The binder covers a patch of the accessory Sec system protein Asp3 where several loops meet the neighbouring strands. The loops present leucine, proline and glycine residues, while the strands mix hydrophobic and charged side chains. The starting design is a 92-residue minibinder that lays its third and fourth helices across this surface.

Target sequence: MIITQRQSIHWGEVGGTYMYGSTVSYYPDKSVRLYNPLLPSGEILKTWFSSVNYQAARTQPQLPLLKRNQEYQLSLVFDCQPENGVYTKITFFDRYGDILEEKVEKVKDFIFTYPEDSYTYQVSLLSAGFESLTFYHFSIKEIRSV

Starting binder sequence: QSLEEILRAARRRGRNPERLFARLSRFLTPEEREILRDILENYERQIARLARANRDGGEGADRARRALYRSFIAFLILFIRSFQRRRRRRQQ

The two are predicted to dock like this:
């Protein structure tokens, strides 16, 4: 039996956070509250990266290393008003940096397979018309492969 | 008439959102329709909030309303393309 260790991924630093006109509050438990009743839908609120880009502020990758062709469950923990006011996007890139696959999910829990030709991936939160959002963390967990 | 043509026309002309949703729905699964319905409802809430904040109207309010519409269309396009990519992978 292989036990997959859960990684909790928090909002992190302000860099990579789009907050044009938003009120942003950071809390001691690393949670973040955003208030922006007029933020247009489709705006990227935050992106987490699986690779380092030294020209983009030398940020350590926040996303775990994943196995190709393996199934994973992504689980987010947040409160949003209205409940359907935010969506999750996961984007996979090939070795040349081109988009290989892109998924947009409404639910807080979803399964994905890491594509065979994927070299890096990103997870983004998208505005879908929220007024307020309190984001705690998310995790990516391997689903038993054997 | 294809999803691409419907989306291109909506981008250019500013179509009624309910009629746009009705036209797109013909090409969608029930689950996909539910997602797009949520997007439409959120857009309508944002329009209502904008109207309350700008009761006097004017050019600023009109510009903001047009910006919300453009963002709504861009968001629909994102989901439609995501749905199409999923279907292609399943059919192979």
């Amino acid at each position: 039996m292989i036990i997959t260790q859960r990684q909790s991924i928090h909002w992190g630093e302000v860099g990579g956070t789009y907050m044009y006109g938003s009120t942003v509050s950071y809390y001691p438990d690393k949670s973040v509250r955003l208030y922006n009743p007029l933020l247009p839908s489709g705006e990227i609120l935050k992106t987490w990266f699986s690779s380092v880009n030294y020209q983009a502020a030398r940020t350590q990758p926040q996303l775990p290393l994943l196995k190709r062709n393996q199934e994973y469950q992504l689980s987010l923990v947040f409160d949003c008003q209205p409940e359907n006011g935010v969506y999750t996007k996961i984007t996979f890139f090939d070795r040349y940096g081109d988009i290989l696959e892109e998924k947009v999910e409404k639910v807080k829990d979803f399964i994905f397979t890491y594509p065979e030709d994927s070299y890096t991936y990103q997870v983004s939160l998208l505005s879908a018309g929220f007024e307020s959002l309190t984001f705690y963390h998310f995790s990516i967990k391997e689903i038993r492969s054997v | 008439q294809s999803l691409e043509e419907i989306l291109r026309a909506a981008r250019r002309r500013g179509r009624n959102p309910e009629r746009l949703f009705a036209r797109l729905s013909r090409f969608l699964t029930p689950e996909e329709r539910e997602i797009l319905r949520d997007i439409l409802e959120n857009y309508e809430r944002q329009i209502a909030r904008l109207a309350r904040a700008n009761r006097d109207g004017g050019e600023g309010a009109d510009r903001a309303r047009r910006a919300l519409y453009r963002s709504f269309i861009a968001f629909l396009i994102l989901f439609i393309r995501s749905f199409q990519r999923r279907r292609r992978r399943r059919q192979q």

Every structure and every effect on binding here is a computational prediction, and none is measured. Each trial makes one or more replacements in the parent, meaning the best design so far.

## Trial 1: position 71

This trial evaluates glycine in place of Ser71, and the binder is predicted to bind far more strongly than the parent. Both residues only graze the target's Pro40 and Ser41 from helix 4, so the contact changes lie elsewhere. Binder Leu50 now rests against target Leu38, binder Gln46 and Arg49 switch some hydrogen-bond partners, and binder Asn42 stops packing against target Ala128. Removing the side chain may let the helices settle better against this loop. Gly71 is carried forward.

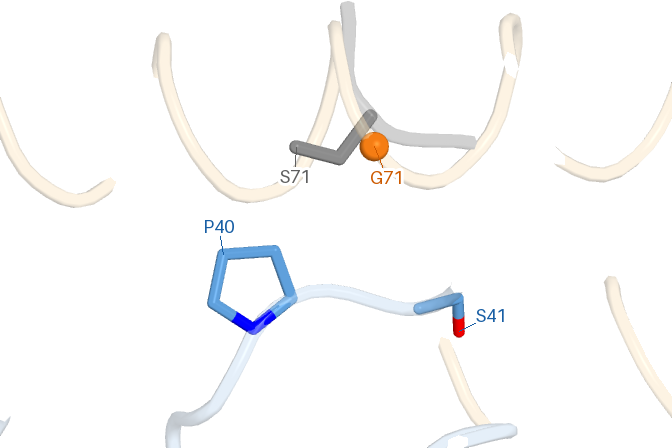
Glycine in place of Ser71 beside target Pro40 and Ser41, with the old side chain gray, the new residue orange and the target's residues blue. These views use one predicted model apiece and draw its polar contacts as dashes; the description keeps to bonds found in a majority of the models.

## Trial 2: positions 22 and 69

Aspartate in place of Ala22 and tryptophan in place of Tyr69 give a predicted loss of affinity. Neither position, in helices 2 and 4 respectively, keeps up contact with the target before or after. Binder Arg49 trades its hydrogen bond to target Tyr35 for one to the Pro37 backbone, but that hardly explains the result. The parent stays.

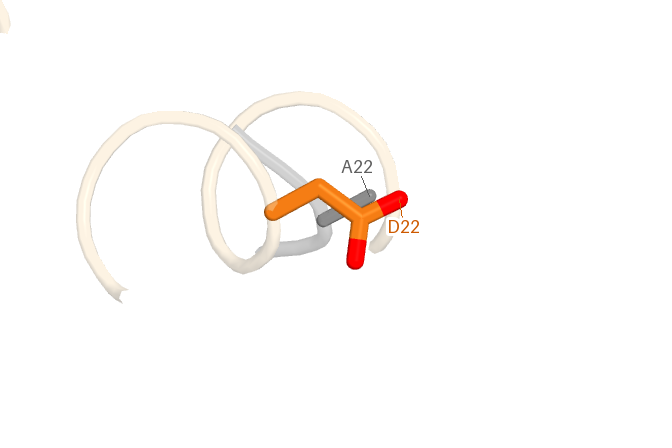
Aspartate in place of Ala22, with no target residue near enough to draw.

## Trial 3: positions 23, 35, 49 and 82

With valine in place of Arg23, threonine in place of Ile35, valine in place of Arg49 and asparagine in place of Ser82, the binder is predicted to hold the target more firmly. On helix 3, Thr35 hydrogen bonds to target Lys106, where isoleucine only brushed Tyr87. Val49 gives up arginine's contacts with target Tyr35, Pro37 and Glu131 for a hydrophobic one with Leu38. Binder Asn82 comes lightly against the target strand from Glu102 to Val104, and position 23 stays out of the interface. The credit cannot be divided, and all four replacements are kept.

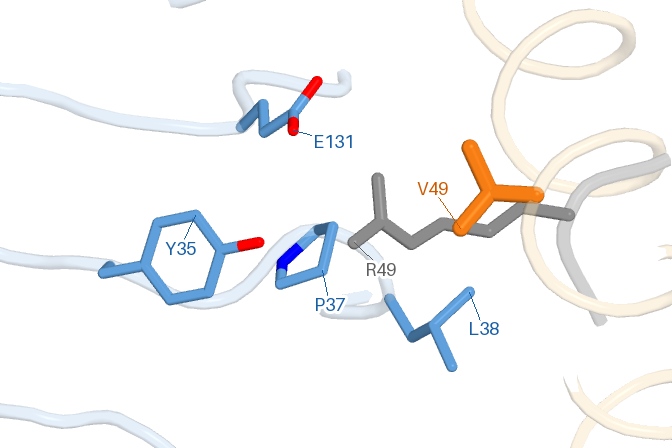
Valine in place of Arg49, with target Tyr35, Pro37, Leu38 and Glu131.

## Trial 4: position 46

Glutamate in place of Gln46 is expected to bind more weakly than the parent. From helix 3, the glutamine hydrogen bonds to the backbone of target Pro37 and Leu39. Glutamate keeps the Leu39 bond and lies against Leu38 and Gly129, but loses the bond to Pro37. The likely reason is that a carboxylate cannot donate to a backbone carbonyl as an amide can, and its charge is costly to bury. Gln46 stays.

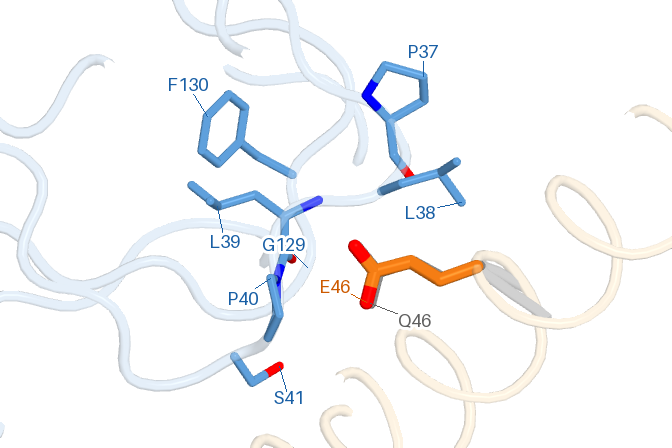
Glutamate in place of Gln46, with target Pro37 through Ser41, Gly129 and Phe130.

## Trial 5: positions 42, 67, 71 and 85

The variant with glutamine in place of Asn42, tryptophan in place of Ala67, methionine in place of Gly71 and lysine in place of Arg85 shows a large predicted loss of affinity. Gln42 still bonds to the side chain of target Asn84, but loses asparagine's hydrogen bonds to the backbone of Asn84 and Ala128. Trp67 and Met71 both press against target Pro40, and Lys85 drops a bond to the target's Glu102 backbone. Overlong reach at 42 and crowding at Pro40 are both plausible causes. None of these is kept.

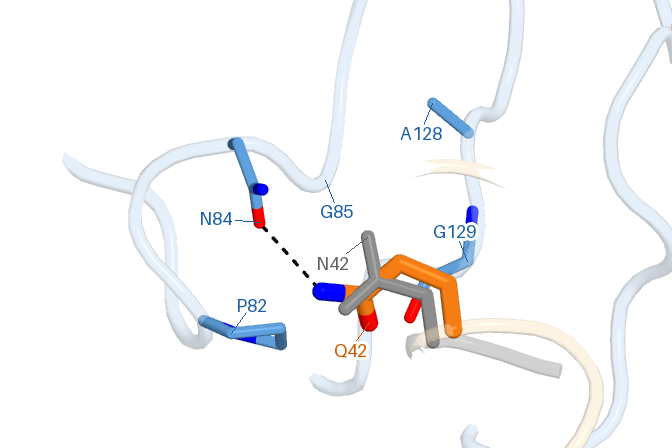
Glutamine in place of Asn42, with target Pro82, Asn84, Gly85, Ala128 and Gly129.

## Trial 6: positions 64 and 79

With valine in place of both Ala64 and Phe79, the modelled hold on the target is firmer. Val64 reaches target Leu38, which alanine did not. Val79 gives up the ring's packing against target Tyr87 and Val104, while binder Asn82 now lies against Val104 and hydrogen bonds to its backbone. Helix 3 loses some contacts, including the salt bridge from binder Asp38 to target Lys106. Better cover of Leu38 or a closer approach to the strand could account for the gain. This pair makes the new parent.

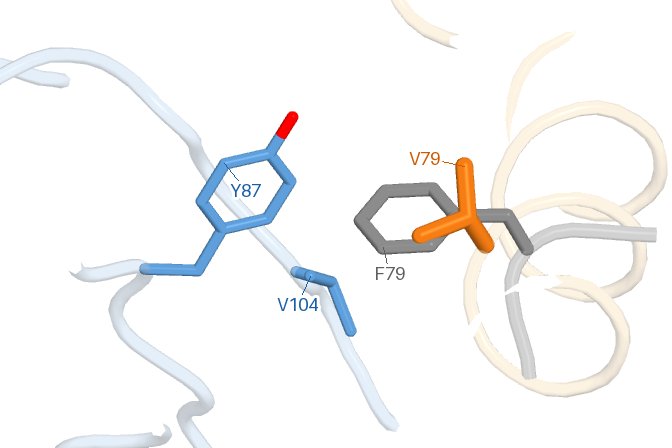
Valine in place of Phe79, with target Tyr87 and Val104.

## Trial 7: position 85

Alanine in place of Arg85 is predicted to bind about as strongly as the parent. The arginine, near the end of helix 4, forms a salt bridge with target Glu102, and alanine makes no lasting contact. That ion pair seems to add little, as is common where water can compete for the charges. The parent is unchanged.

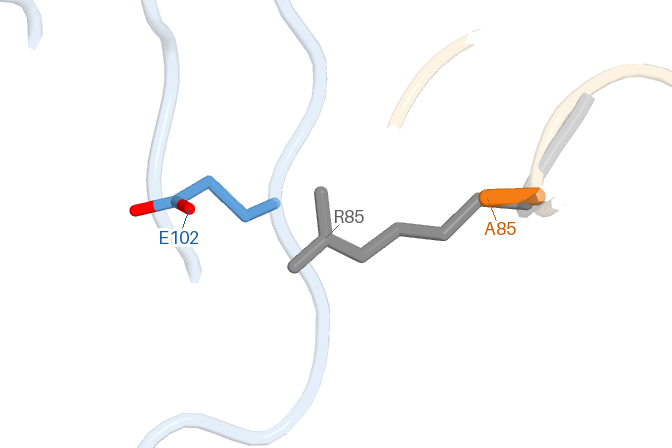
Alanine in place of Arg85, with target Glu102.

## Trial 8: positions 38 and 46

Histidine in place of Asp38 and valine in place of Gln46 bring a large drop in predicted affinity. The binder shifts on the target, and His38 loses aspartate's contact with target Asn84. Val46 touches target Leu38 and Pro40 but has no side-chain group to bond with the Leu39 backbone. Binder Asn42 leaves target Asn84 and Ala128 for Ser41, and binder Arg45 releases the Gly129 backbone. This fits a role for Gln46 in positioning helix 3, although His38 may share the blame. Neither is kept.

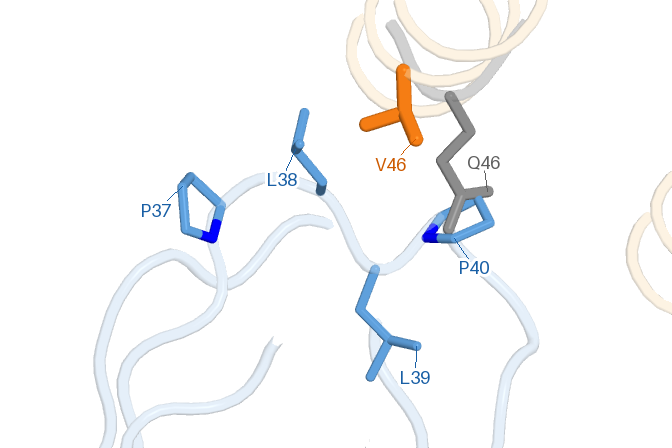
Valine in place of Gln46, with target Pro37 through Pro40 and the old binder overlaid on the new pose.

## Trial 9: positions 50 and 85

With methionine in place of Leu50 and lysine in place of Arg85, the binder is expected to hold the target about as firmly. Met50 takes over leucine's hydrophobic contact with target Leu38. Lys85 only skims target Glu102, so the salt bridge again looks dispensable. The parent stays.

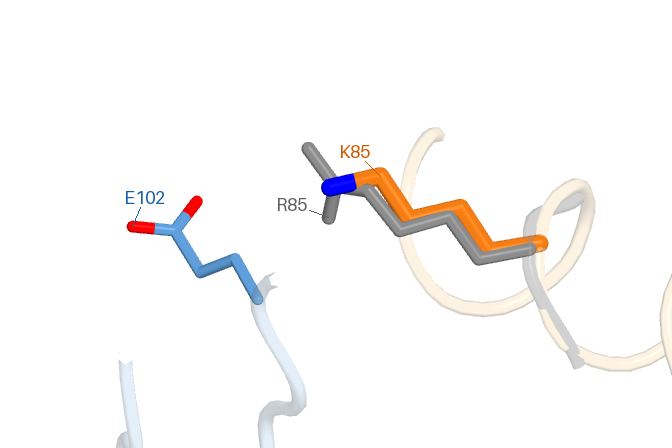
Lysine in place of Arg85, with target Glu102.

## Trial 10: positions 71 and 78

Aspartate in place of Gly71 and isoleucine in place of Leu78 make the predicted binding weaker than the parent's. Asp71 sits against target Pro40 and brings a negative charge close to Glu43. Leu78 nestles against target Val104 and Leu126, whereas isoleucine, which branches nearer the backbone, only brushes Val104. Binder Val64 also loses target Leu38. Repulsion and poorer packing could each contribute, and both replacements are dropped.

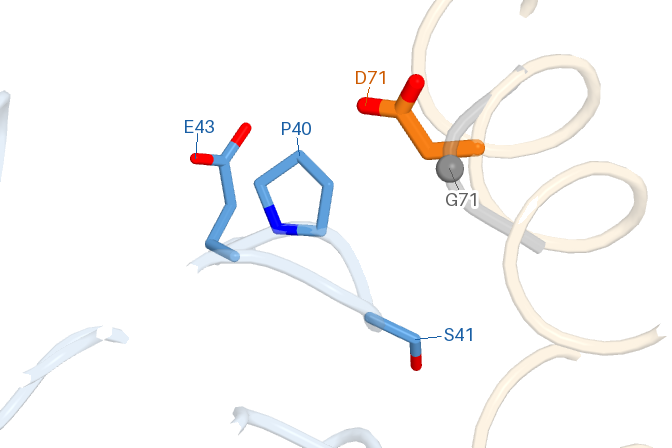
Aspartate in place of Gly71, with target Pro40, Ser41 and Glu43.

## Trial 11: positions 67 and 82

Arginine in place of Ala67 and serine in place of Asn82 leave predicted affinity about level. Arg67 only grazes target Tyr18, Pro40 and Glu43. Ser82 reproduces both the packing against target Val104 and the hydrogen bond to its backbone, so either small polar residue appears to serve. The parent stays.

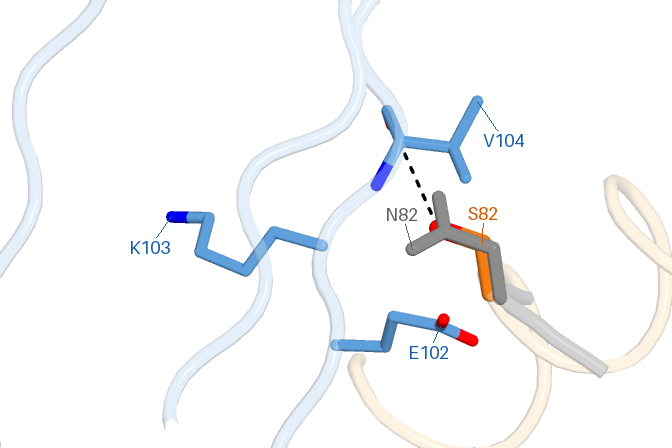
Serine in place of Asn82, with target Glu102, Lys103 and Val104.

## Trial 12: position 67

With proline in place of Ala67, the computed hold on the target is about the same. Both residues make only glancing contact with target Pro40. Proline often strains a helix, but no net cost shows here. Ala67 is retained.

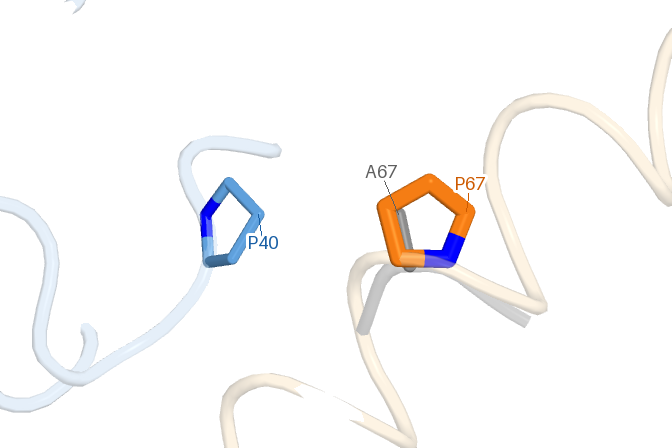
Proline in place of Ala67, with target Pro40.

## Trial 13: position 86

Histidine in place of Arg86 is predicted to bind about as well as the parent. The arginine only skims target Val104 and the histidine makes no steady contact, so there is probably little to lose. Arg86 stays.

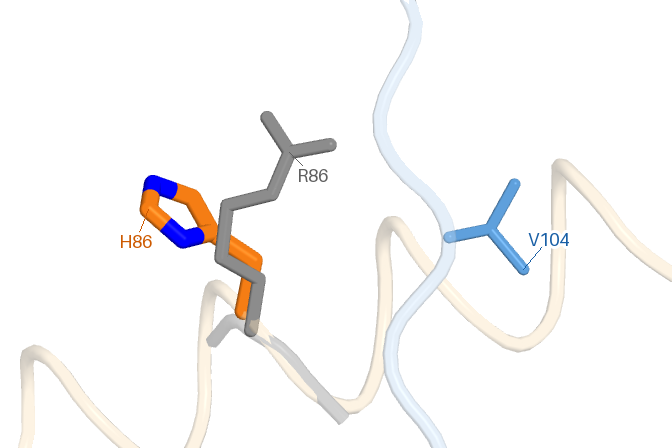
Histidine in place of Arg86, with target Val104.

## Trial 14: positions 38, 50, 75 and 86

The variant with asparagine in place of Asp38, aspartate in place of Leu50, methionine in place of Phe75 and leucine in place of Arg86 shows a large predicted loss of affinity. It cannot be placed reliably on the target, so its contacts are unknown. In the parent, Phe75 spans target Ser41, Gly42, Tyr87 and Ala128, and Leu50 covers target Leu38. Removing that ring and putting a charge beside a hydrophobic residue are the likeliest causes, though neither is tested alone. The parent stands.

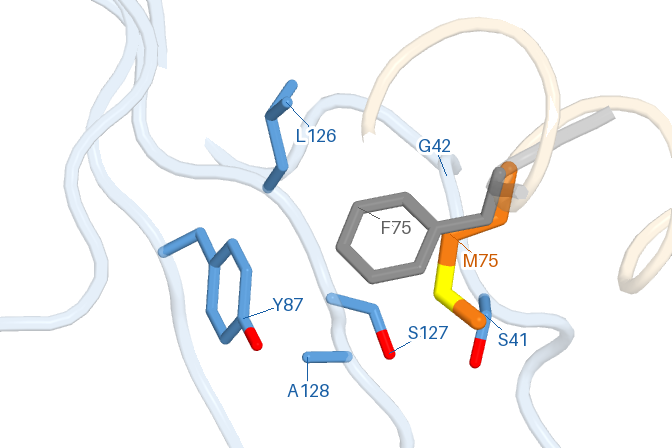
Methionine in place of Phe75, overlaid on the parent's pose, with target Ser41, Gly42, Tyr87 and Leu126 through Ala128.

## Trial 15: positions 85 and 86

With lysine in place of Arg85 and glutamate in place of Arg86, the binder is expected to hold about as firmly. The salt bridge to target Glu102 goes, and Glu86 lands near the like charge of target Glu105. Tolerating both suggests that this stretch of helix 4 is peripheral. Neither replacement is carried forward.

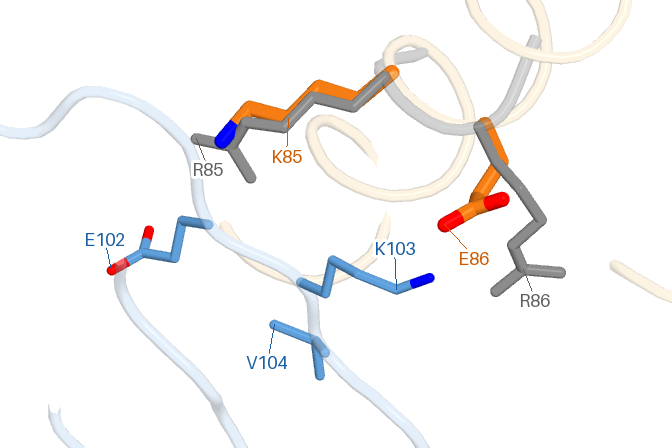
Lysine in place of Arg85 and glutamate in place of Arg86, with target Glu102, Lys103 and Val104.

## Trial 16: positions 35, 50, 71 and 85

Aspartate in place of Thr35, tyrosine in place of Leu50, leucine in place of Gly71 and tyrosine in place of Arg85 give far weaker predicted binding. Asp35 forms a salt bridge with target Lys106, while Tyr85 loses the one with Glu102. Leu71 pushes against target Pro40 and Glu43. Target Leu38 is left largely uncovered, as Tyr50 hardly reaches it and binder Val64 and Leu68 lose it. Bulk at 71 may lever helix 4 away from the loop, though the effects cannot be separated. The parent stays.

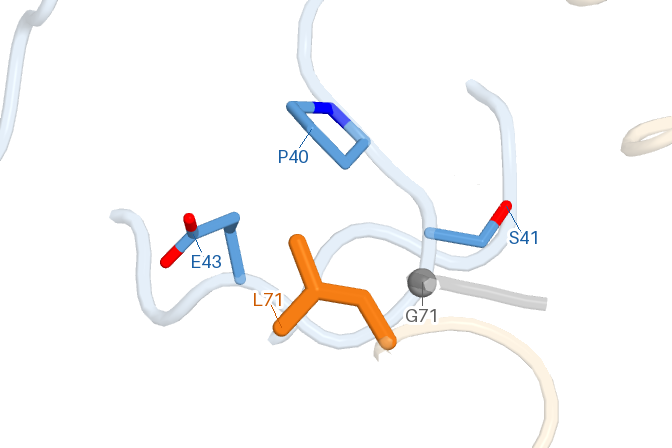
Leucine in place of Gly71, with target Pro40, Ser41 and Glu43.

## What the target wants

The best design comes from trial 6 and is predicted to bind far more strongly than the start, with a confidently modelled interface. It carries Val23, Thr35, Val49, Val64, Gly71, Val79 and Asn82.

Final binder sequence: QSLEEILRAARRRGRNPERLFAVLSRFLTPEERETLRDILENYERQIAVLARANRDGGEGADRVRRALYRGFIAFLILVIRNFQRRRRRRQQ

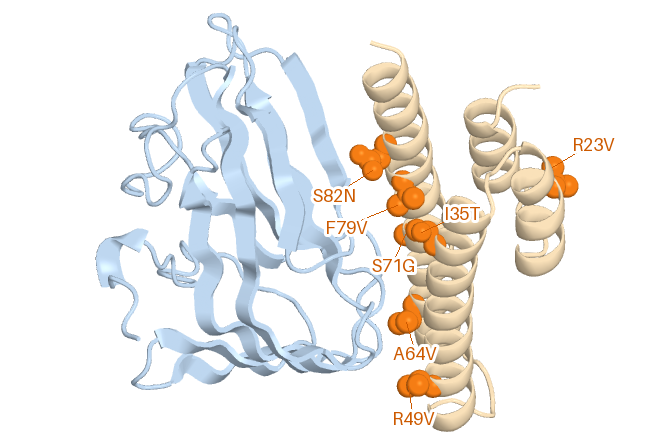
The final complex, with the target pale blue, the binder pale orange and the side chains that differ from the start as orange spheres.

The predictions favor a hydrophobic cover for target Leu38, supplied by binder Val49, Leu50, Val64 and Leu68, with methionine also acceptable at 50. They favor glycine at binder position 71, opposite target Pro40. Every variant with a side chain there fares worse, although only serine is compared in isolation. Further along helix 4, the favored design keeps the ring of Phe75 against target Tyr87 and Ala128, Leu78 against target Val104 and Leu126, and a small polar residue at 82 bonded to the Val104 backbone.

On helix 3, the predictions favor neutral amides that bond to the target's backbone: Gln46 at Leu39 and, less directly tested, Asn42 at Ala128. Binder Thr35, Asp38 and Arg45 add contacts with target Lys106, Asn84 and Glu131 respectively, though their individual worth is unresolved. Binder positions 67, 85 and 86 accept varied residues, and the salt bridge from 85 appears optional. The changes to avoid are bulk or negative charge at 71, loss of the amide at 46 and, more tentatively, aspartate or tyrosine at 50 and any thinning of the packing at 75 and 78.